User: The target is an AbfB domain-containing protein from Actinomycetes: MAAEIDSSHIIDEASEHPLISVSQDAMWQLVPGLASSAGVSFRSVNHPDRYLRHTNYVLTPAANDGSSTFAADATFHRVAGLADPTWTSFRSHNFPDRHIRHADYVLRIDPISTASPAVDRQDATFRTGY

The starting minibinder is: RNKQVMEGLRGRLLIIQDEEGLFAREAKTKEEDEILNRAIELLKTRPASEVKKIYKQMLEEDAAQ

Modelled complex:
Amino acid sequence: MAAEIDSSHIIDEASEHPLISVSQDAMWQLVPGLASSAGVSFRSVNHPDRYLRHTNYVLTPAANDGSSTFAADATFHRVAGLADPTWTSFRSHNFPDRHIRHADYVLRIDPISTASPAVDRQDATFRTGY
Amino acid sequence: RNKQVMEGLRGRLLIIQDEEGLFAREAKTKEEDEILNRAIELLKTRPASEVKKIYKQMLEEDAAQ
Repeated sequence: MAAEIDSSHIIDEASEHPLISVSQDAMWQLVPGLASSAGVSFRSVNHPDRYLRHTNYVLTPAANDGSSTFAADATFHRVAGLADPTWTSFRSHNFPDRHIRHADYVLRIDPISTASPAVDRQDATFRTGY
Repeated sequence: RNKQVMEGLRGRLLIIQDEEGLFAREAKTKEEDEILNRAIELLKTRPASEVKKIYKQMLEEDAAQ
């Protein structure tokens, strides 16, 4: 039994039930892109067979079926953030005019460029923390 | 080692998955960031689909203020 508690990260690291036991945790791992090692894919920590892929321009978690279409749909390229170049935007591998943005309670890929309105560029600009 | 949190330019994003798909929402204000903390706490003990509904309701109630 843990009689004394230090920082929570030590307790999480030593847990008897690793990341799977926290299946409601909303964490994603950036891994080398399934279609191109120059890009990235987003792998679910709690469901490691799942990746974010676009379907009808909306990002959806789905199990990797091994197809080249899935791999392309799930691969994104880091670029300078469209609203702040010290941050990051994610350009779609197979729809290179589109970038990941949040809107309407989803992540999606939309046509956004440096010429787009500031709000759209802001919605597509991210920093991965940890 | 593989724990990552995505931040949007204006605030933290809550990104969760359930049977319906992926839910993503940026906390755009201090009040919404406090609501996000409540959602994270609920996720420790409740299913993602339930927390998603509660979180959306809290955001809607906040926006009506």

All structures and outcomes discussed here are predictions from a model, untested by experiment.

Gain, loss or no change from K56R?

Expert: No change is predicted. Binder Lys56, in the second helix, rests against target Tyr105, and arginine does the same, although the binder shifts. Both side chains are long and positive, which may make them interchangeable here. The starting sequence remains the working design.

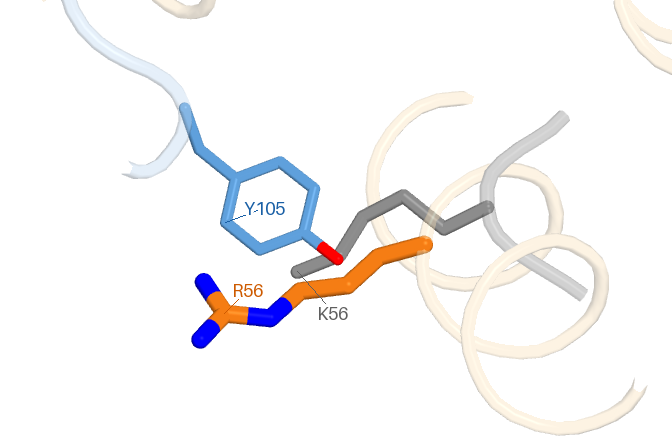
K56R beside target Tyr105, with the old side chain gray, the new one orange and target residues blue. Here and below, any dashes link polar atoms that lie close in one sampled model; a bond that most other predictions lack is treated as absent in the text.

User: How is R1M expected to bind relative to the working design?

Expert: Binding is likely impaired, so Arg1 stays. This loop residue at the binder's tip only grazes target Tyr130. The mutant cannot be placed on the target with confidence, so contacts do not explain the loss.

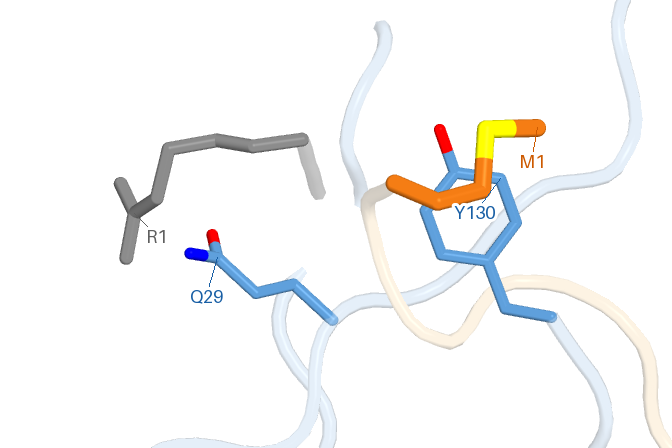
R1M laid onto the earlier design's pose, with target Gln29 and Tyr130.

User: Would you expect R25H to destabilise the complex?

Expert: No, the complex is likely stabilised by a large margin, and this mutant becomes the working design. In the binder's third strand, His25 lies against target Tyr105 as arginine did. The binder repositions: its Arg10 reaches target Gln122, its Gln17 loses hydrogen bonds to target Ser44 and Arg50, and its Leu22 leaves target Trp28. A compact, mostly neutral ring may suit the tyrosine better, but the contacts do not account for so large a gain.

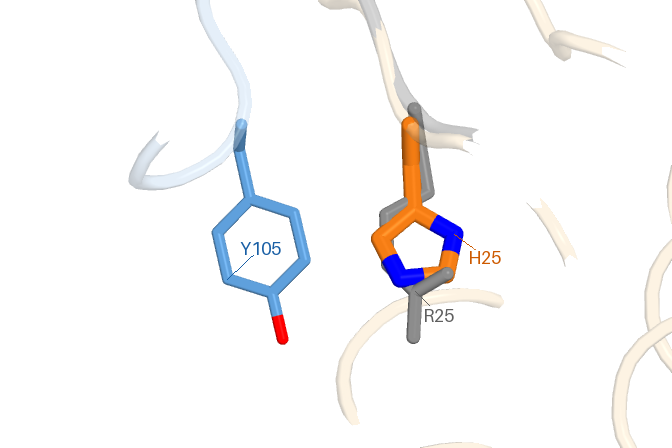
R25H with target Tyr105.

User: With His25 in place, is K56R a gain, a loss or no change?

Expert: Again, no predicted change. Either side chain meets target Tyr105. A shift brings binder Val5 against target Ile20 and binder Gln17 against target Ala26, without evident benefit. Lys56 is retained.

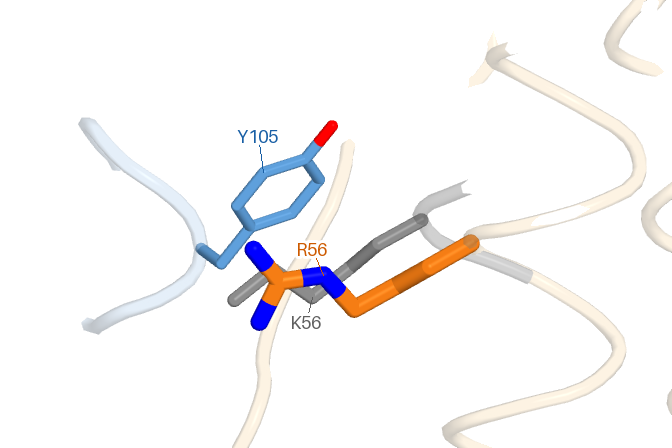
K56R with target Tyr105.

User: What is the expected binding outcome of L13M?

Expert: Likely comparable to the working design. Binder Leu13, in the second strand, contacts target Phe126, while methionine also reaches target His102 as the binder moves. Its flexibility may offset the extra reach. Leu13 stays.

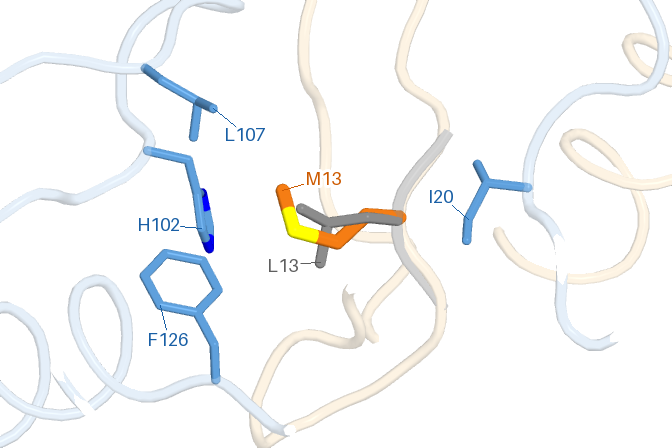
L13M among target Ile20, His102, Leu107 and Phe126.

User: Would V5I destabilise the complex?

Expert: No, stability likely stays the same. Binder Val5, in the first strand, makes a backbone hydrogen bond with target Gly129. In the shifted mutant, isoleucine merely brushes target Arg127 and Gly129, suggesting that the bond is dispensable. Val5 is kept.

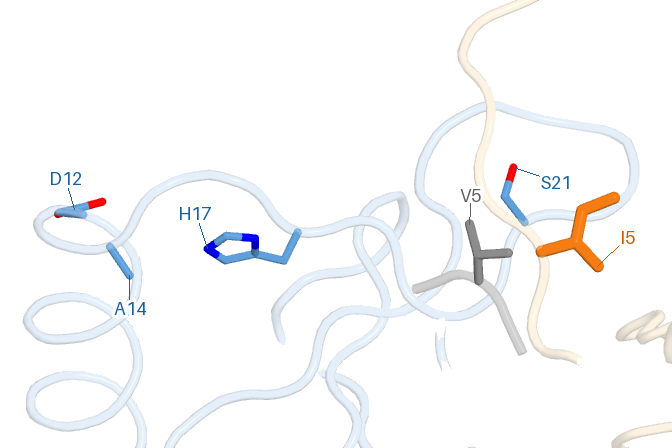
V5I with target Asp12, Ala14, His17 and Ser21.

User: Gain, loss or no change from N2M?

Expert: No change is expected, so Asn2 stays. This binder loop residue skims target Trp28 and Gln29, and after a shift methionine skims target Glu4 instead. Neither appears to contribute much.

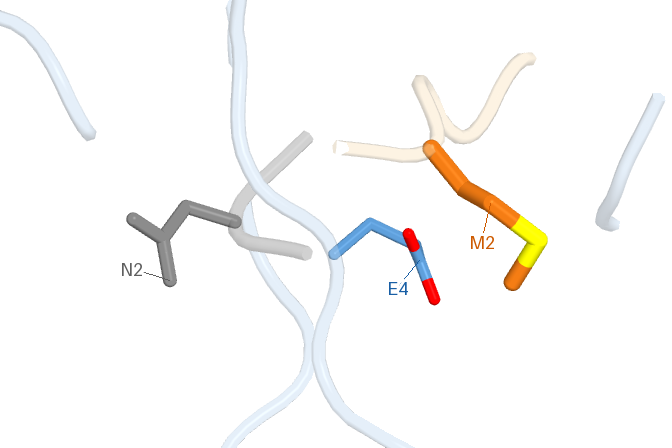
N2M near target Glu4, with the old binder laid onto the new pose.

User: Report the expected binding of E7S relative to the working design.

Expert: Likely comparable. Binder Glu7, in the first strand, touches target His17 and holds target Arg127 through a salt bridge and a backbone hydrogen bond. The binder shifts, and serine retains only the backbone bond, so the charge pairing seems to add little. Glu7 remains.

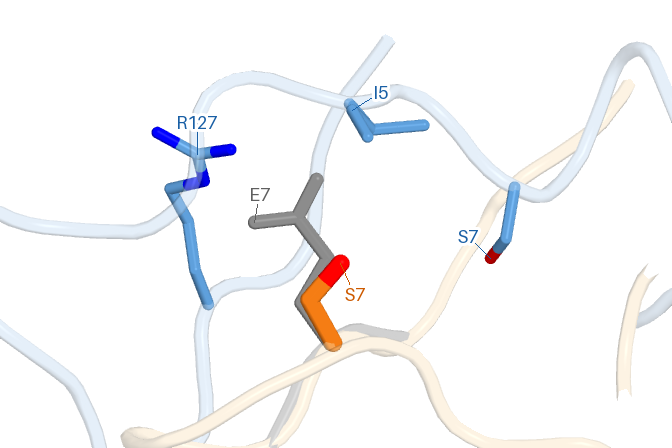
E7S with target Ile5, Ser7 and Arg127, the old binder overlaid on the new pose.

User: Would you expect N2K to make the complex less stable?

Expert: No, predicted stability is about the same. The binder moves, and its Lys2 settles against target Glu16, replacing asparagine's faint contacts with target Trp28 and Gln29. The charges are complementary, but no salt bridge appears. Asn2 stays.

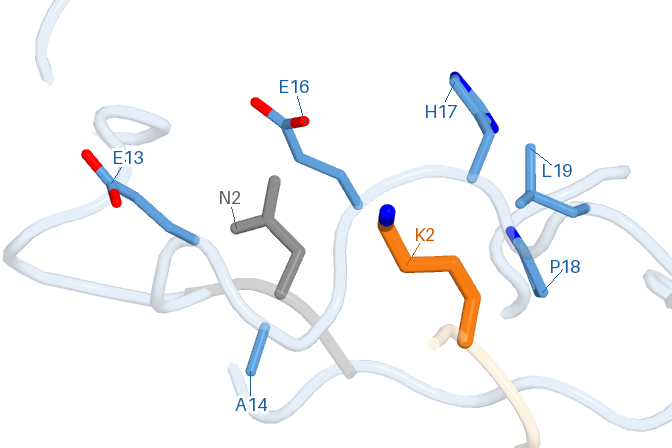
N2K near target Glu13, Glu16 and His17, with the old binder laid onto the new pose.

User: Is L59P a gain, a loss or no change?

Expert: A large predicted loss. Binder Leu59, in the second helix, only grazes target Tyr105, and proline makes no lasting target contact. The binder shifts, its Leu22 regaining target Trp28. Proline lacks the backbone NH that helical hydrogen bonding needs, so the damage probably lies in the binder's own fold. Leucine is kept.

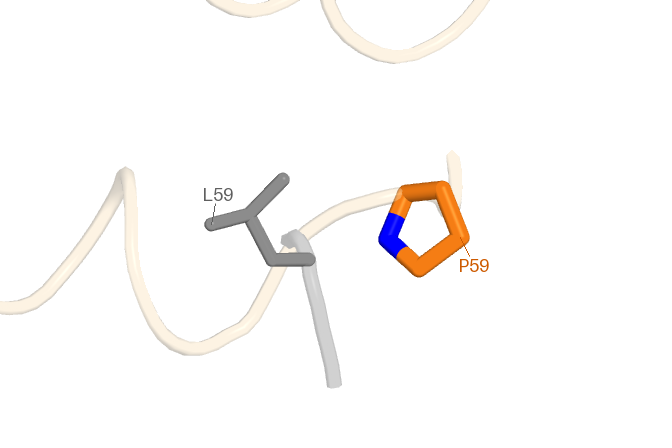
L59P with the old binder laid onto the new pose and no target residue close enough to draw.

User: How should L59M compare with the working design?

Expert: Binding is likely comparable. Methionine brushes target Tyr105 as leucine does, and a shift brings binder Gln17 onto target Ala26. Methionine is comfortable in helices, which fits the idea that proline's problem is structural. The substitution is not carried forward.

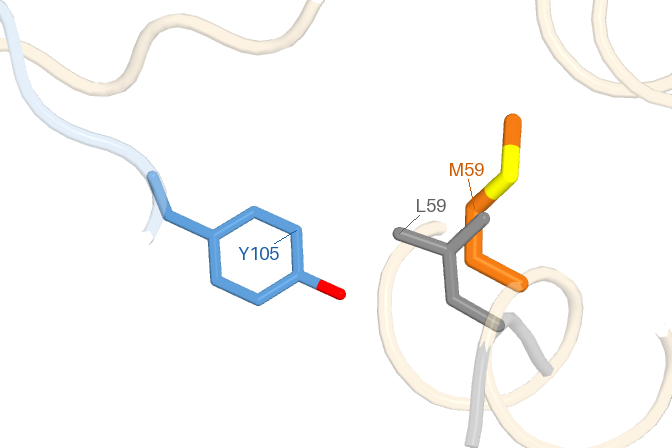
L59M with target Tyr105.

User: Would you expect L9M to destabilise the complex?

Expert: No, the complex is likely stabilised, and Met9 joins His25 in the working design. Binder Leu9, in the loop after the first strand, sits against target Trp87, Gln122 and Thr125. Methionine keeps these neighbours and extends to target Ala83 and Asp84. As the binder shifts, its Glu7 leans on target Arg127, its Arg10 leaves target Gln122, and position 9 loses its backbone hydrogen bond to target Thr125. The longer, unbranched chain plausibly fills this patch well enough to outweigh those losses.

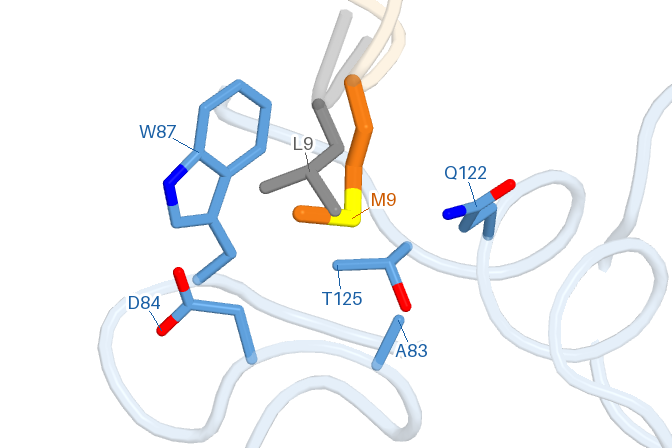
L9M among target Ala83, Asp84, Trp87, Gln122 and Thr125.

User: Gain, loss or no change from E26R?

Expert: A large loss is predicted, so Glu26 stays. In the binder's third strand, it rests against target His102 and hydrogen-bonds to it, despite the nearby negative charge of target Asp123. Arginine removes that repulsion but hardly reaches the histidine. The binder also moves, trading contacts: for example, its Met9 gains a backbone bond to target Thr125, while its Val5 loses one to target Gly129 and its Leu22 leaves target Pro61. Engaging the histidine seems to matter more than relieving the repulsion.

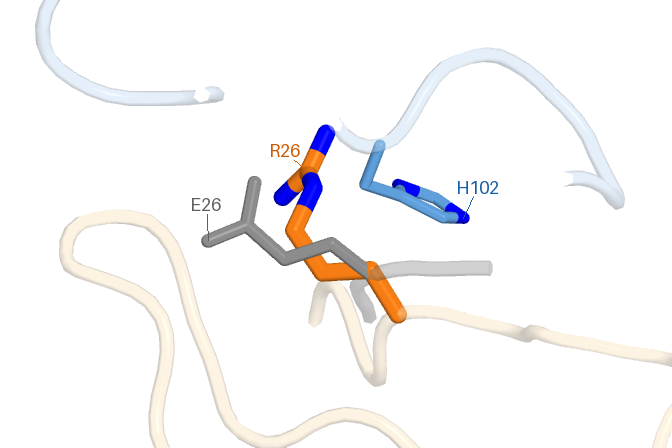
E26R with target His102.

User: What binding outcome is expected for K3Y?

Expert: Likely improved, and Tyr3 enters the working design. Binder Lys3, in the first strand, lies against target Tyr130, whereas tyrosine lightly touches target Asp25 and Met27. In the new pose, binder Arg1 forms a salt bridge with target Asp25, while binder Gln4, Val5 and Met6 lose their respective interactions with target Trp28, Gly129 and Phe126. The gain may come from this rearrangement, since tyrosine's own contacts explain little.

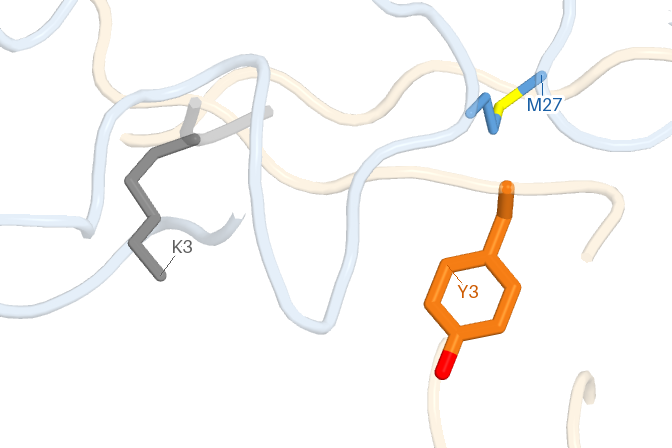
K3Y near target Met27, with the old binder laid onto the new pose.

User: Would Q4L destabilise the complex?

Expert: No, stability likely stays the same. Binder Gln4, in the first strand, hydrogen-bonds to the backbone of target Ile20 and Met27. Leucine cannot make those bonds but preserves the packing against Met27. The salt bridge from binder Arg1 to target Asp25 also disappears, so it is unlikely to explain the K3Y gain alone. Gln4 is retained.

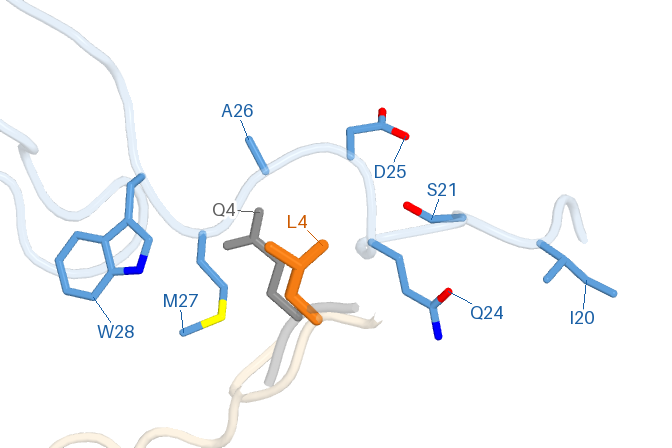
Q4L with target residues including Ile20, Asp25, Met27 and Trp28.

User: Does F23M give a gain, a loss or no change?

Expert: No change is predicted. Binder Phe23, in the third strand, lies against target Tyr105, and so does methionine. Binder Met6 and Gln17 pick up target Phe126 and Met27, respectively. An aromatic ring appears unnecessary here, though Phe23 stays.

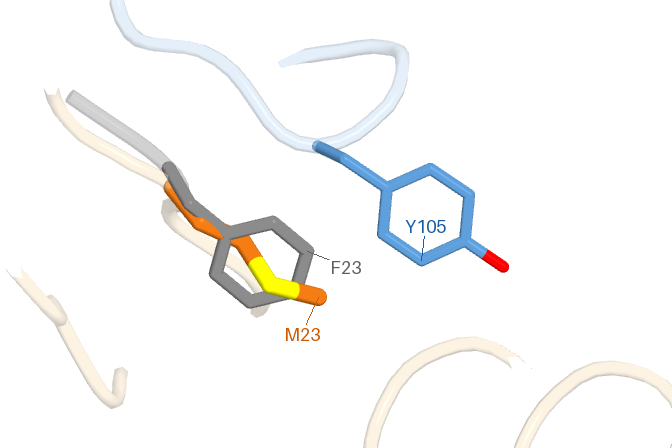
F23M with target Tyr105.

User: Report the expected binding of A24S against the working design.

Expert: Likely impaired, so Ala24 is kept. In the binder's third strand, both residues make a backbone hydrogen bond with target Tyr105 and nestle against target Val106 and Leu107. With contacts unchanged, a plausible cost is drawing serine's hydroxyl out of water into nonpolar surroundings.

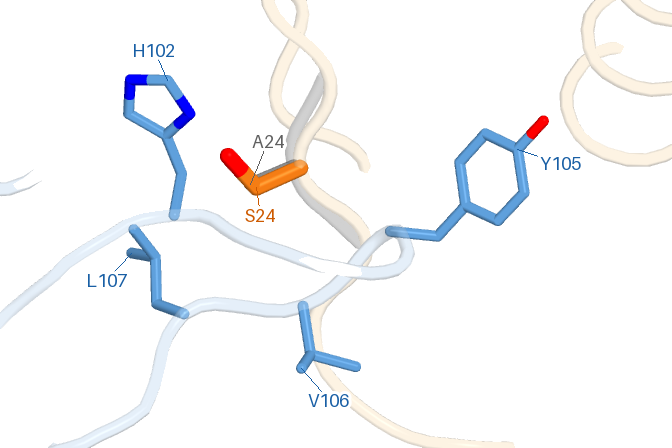
A24S among target His102, Tyr105, Val106 and Leu107.

User: Would you expect E7M to destabilise the complex?

Expert: No, stability is likely unchanged. Binder Glu7 now touches target Trp87 and forms a salt bridge with target Arg127, while methionine only skims both. Binder Arg1 also loses its bridge to target Asp25. As with serine, the charge seems optional. Glu7 remains.

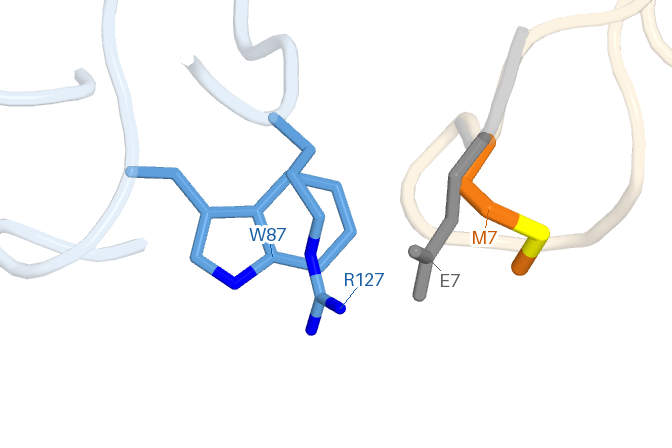
E7M with target Trp87 and Arg127.

User: Gain, loss or no change from F23Y?

Expert: A predicted loss, so Phe23 stays. Tyrosine keeps the contact with target Tyr105, and binder Met6 and Gln17 gain the same partners as in F23M, so contacts do not explain the difference. Since methionine is tolerated, the added polar hydroxyl may be poorly accommodated.

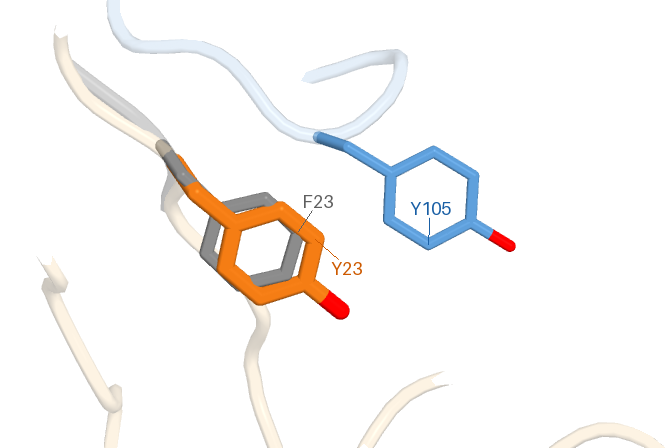
F23Y with target Tyr105.

User: Which design is best overall, and what does this target want from a binder?

Expert: R25H+L9M+K3Y is best, with far better predicted binding than the start: RNYQVMEGMRGRLLIIQDEEGLFAHEAKTKEEDEILNRAIELLKTRPASEVKKIYKQMLEEDAAQ

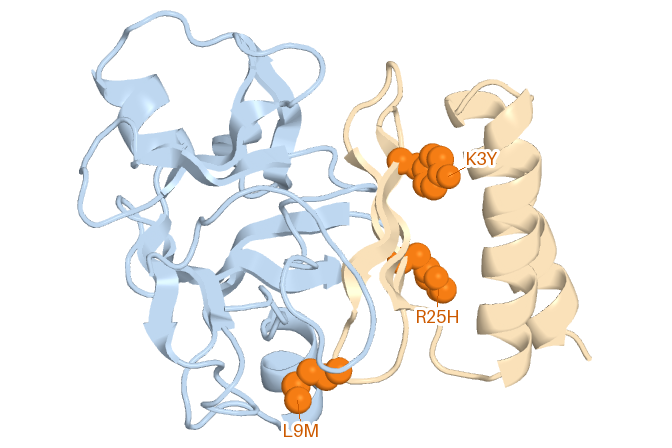
The final complex, with the target pale blue, the binder pale orange and side chains that differ from the start as orange spheres.

The predictions favor a binder whose third strand pairs with the target backbone at Tyr105. Along that strand, they favor small, nonpolar Ala24 against target Val106 and Leu107, phenylalanine or methionine at 23 and histidine at 25 against target Tyr105, and Glu26 against target His102. Binder Leu22 adds hydrophobic contact with target Leu52 and Leu107, and binder Arg10 pairs with target Asp123, though no substitution probes either.

Elsewhere on the binder, they favor long, flexible Met9 in the patch around target Trp87, tyrosine over lysine at 3, and arginine over methionine at 1. Leucine or methionine serves at 13 beside target Phe126, and binder positions 2, 4, 5, 7 and 56 tolerate the alternatives tried. The models argue against adding a hydroxyl at binder position 23 or 24, replacing Glu26 with arginine, or putting proline into the binder's helix at 59.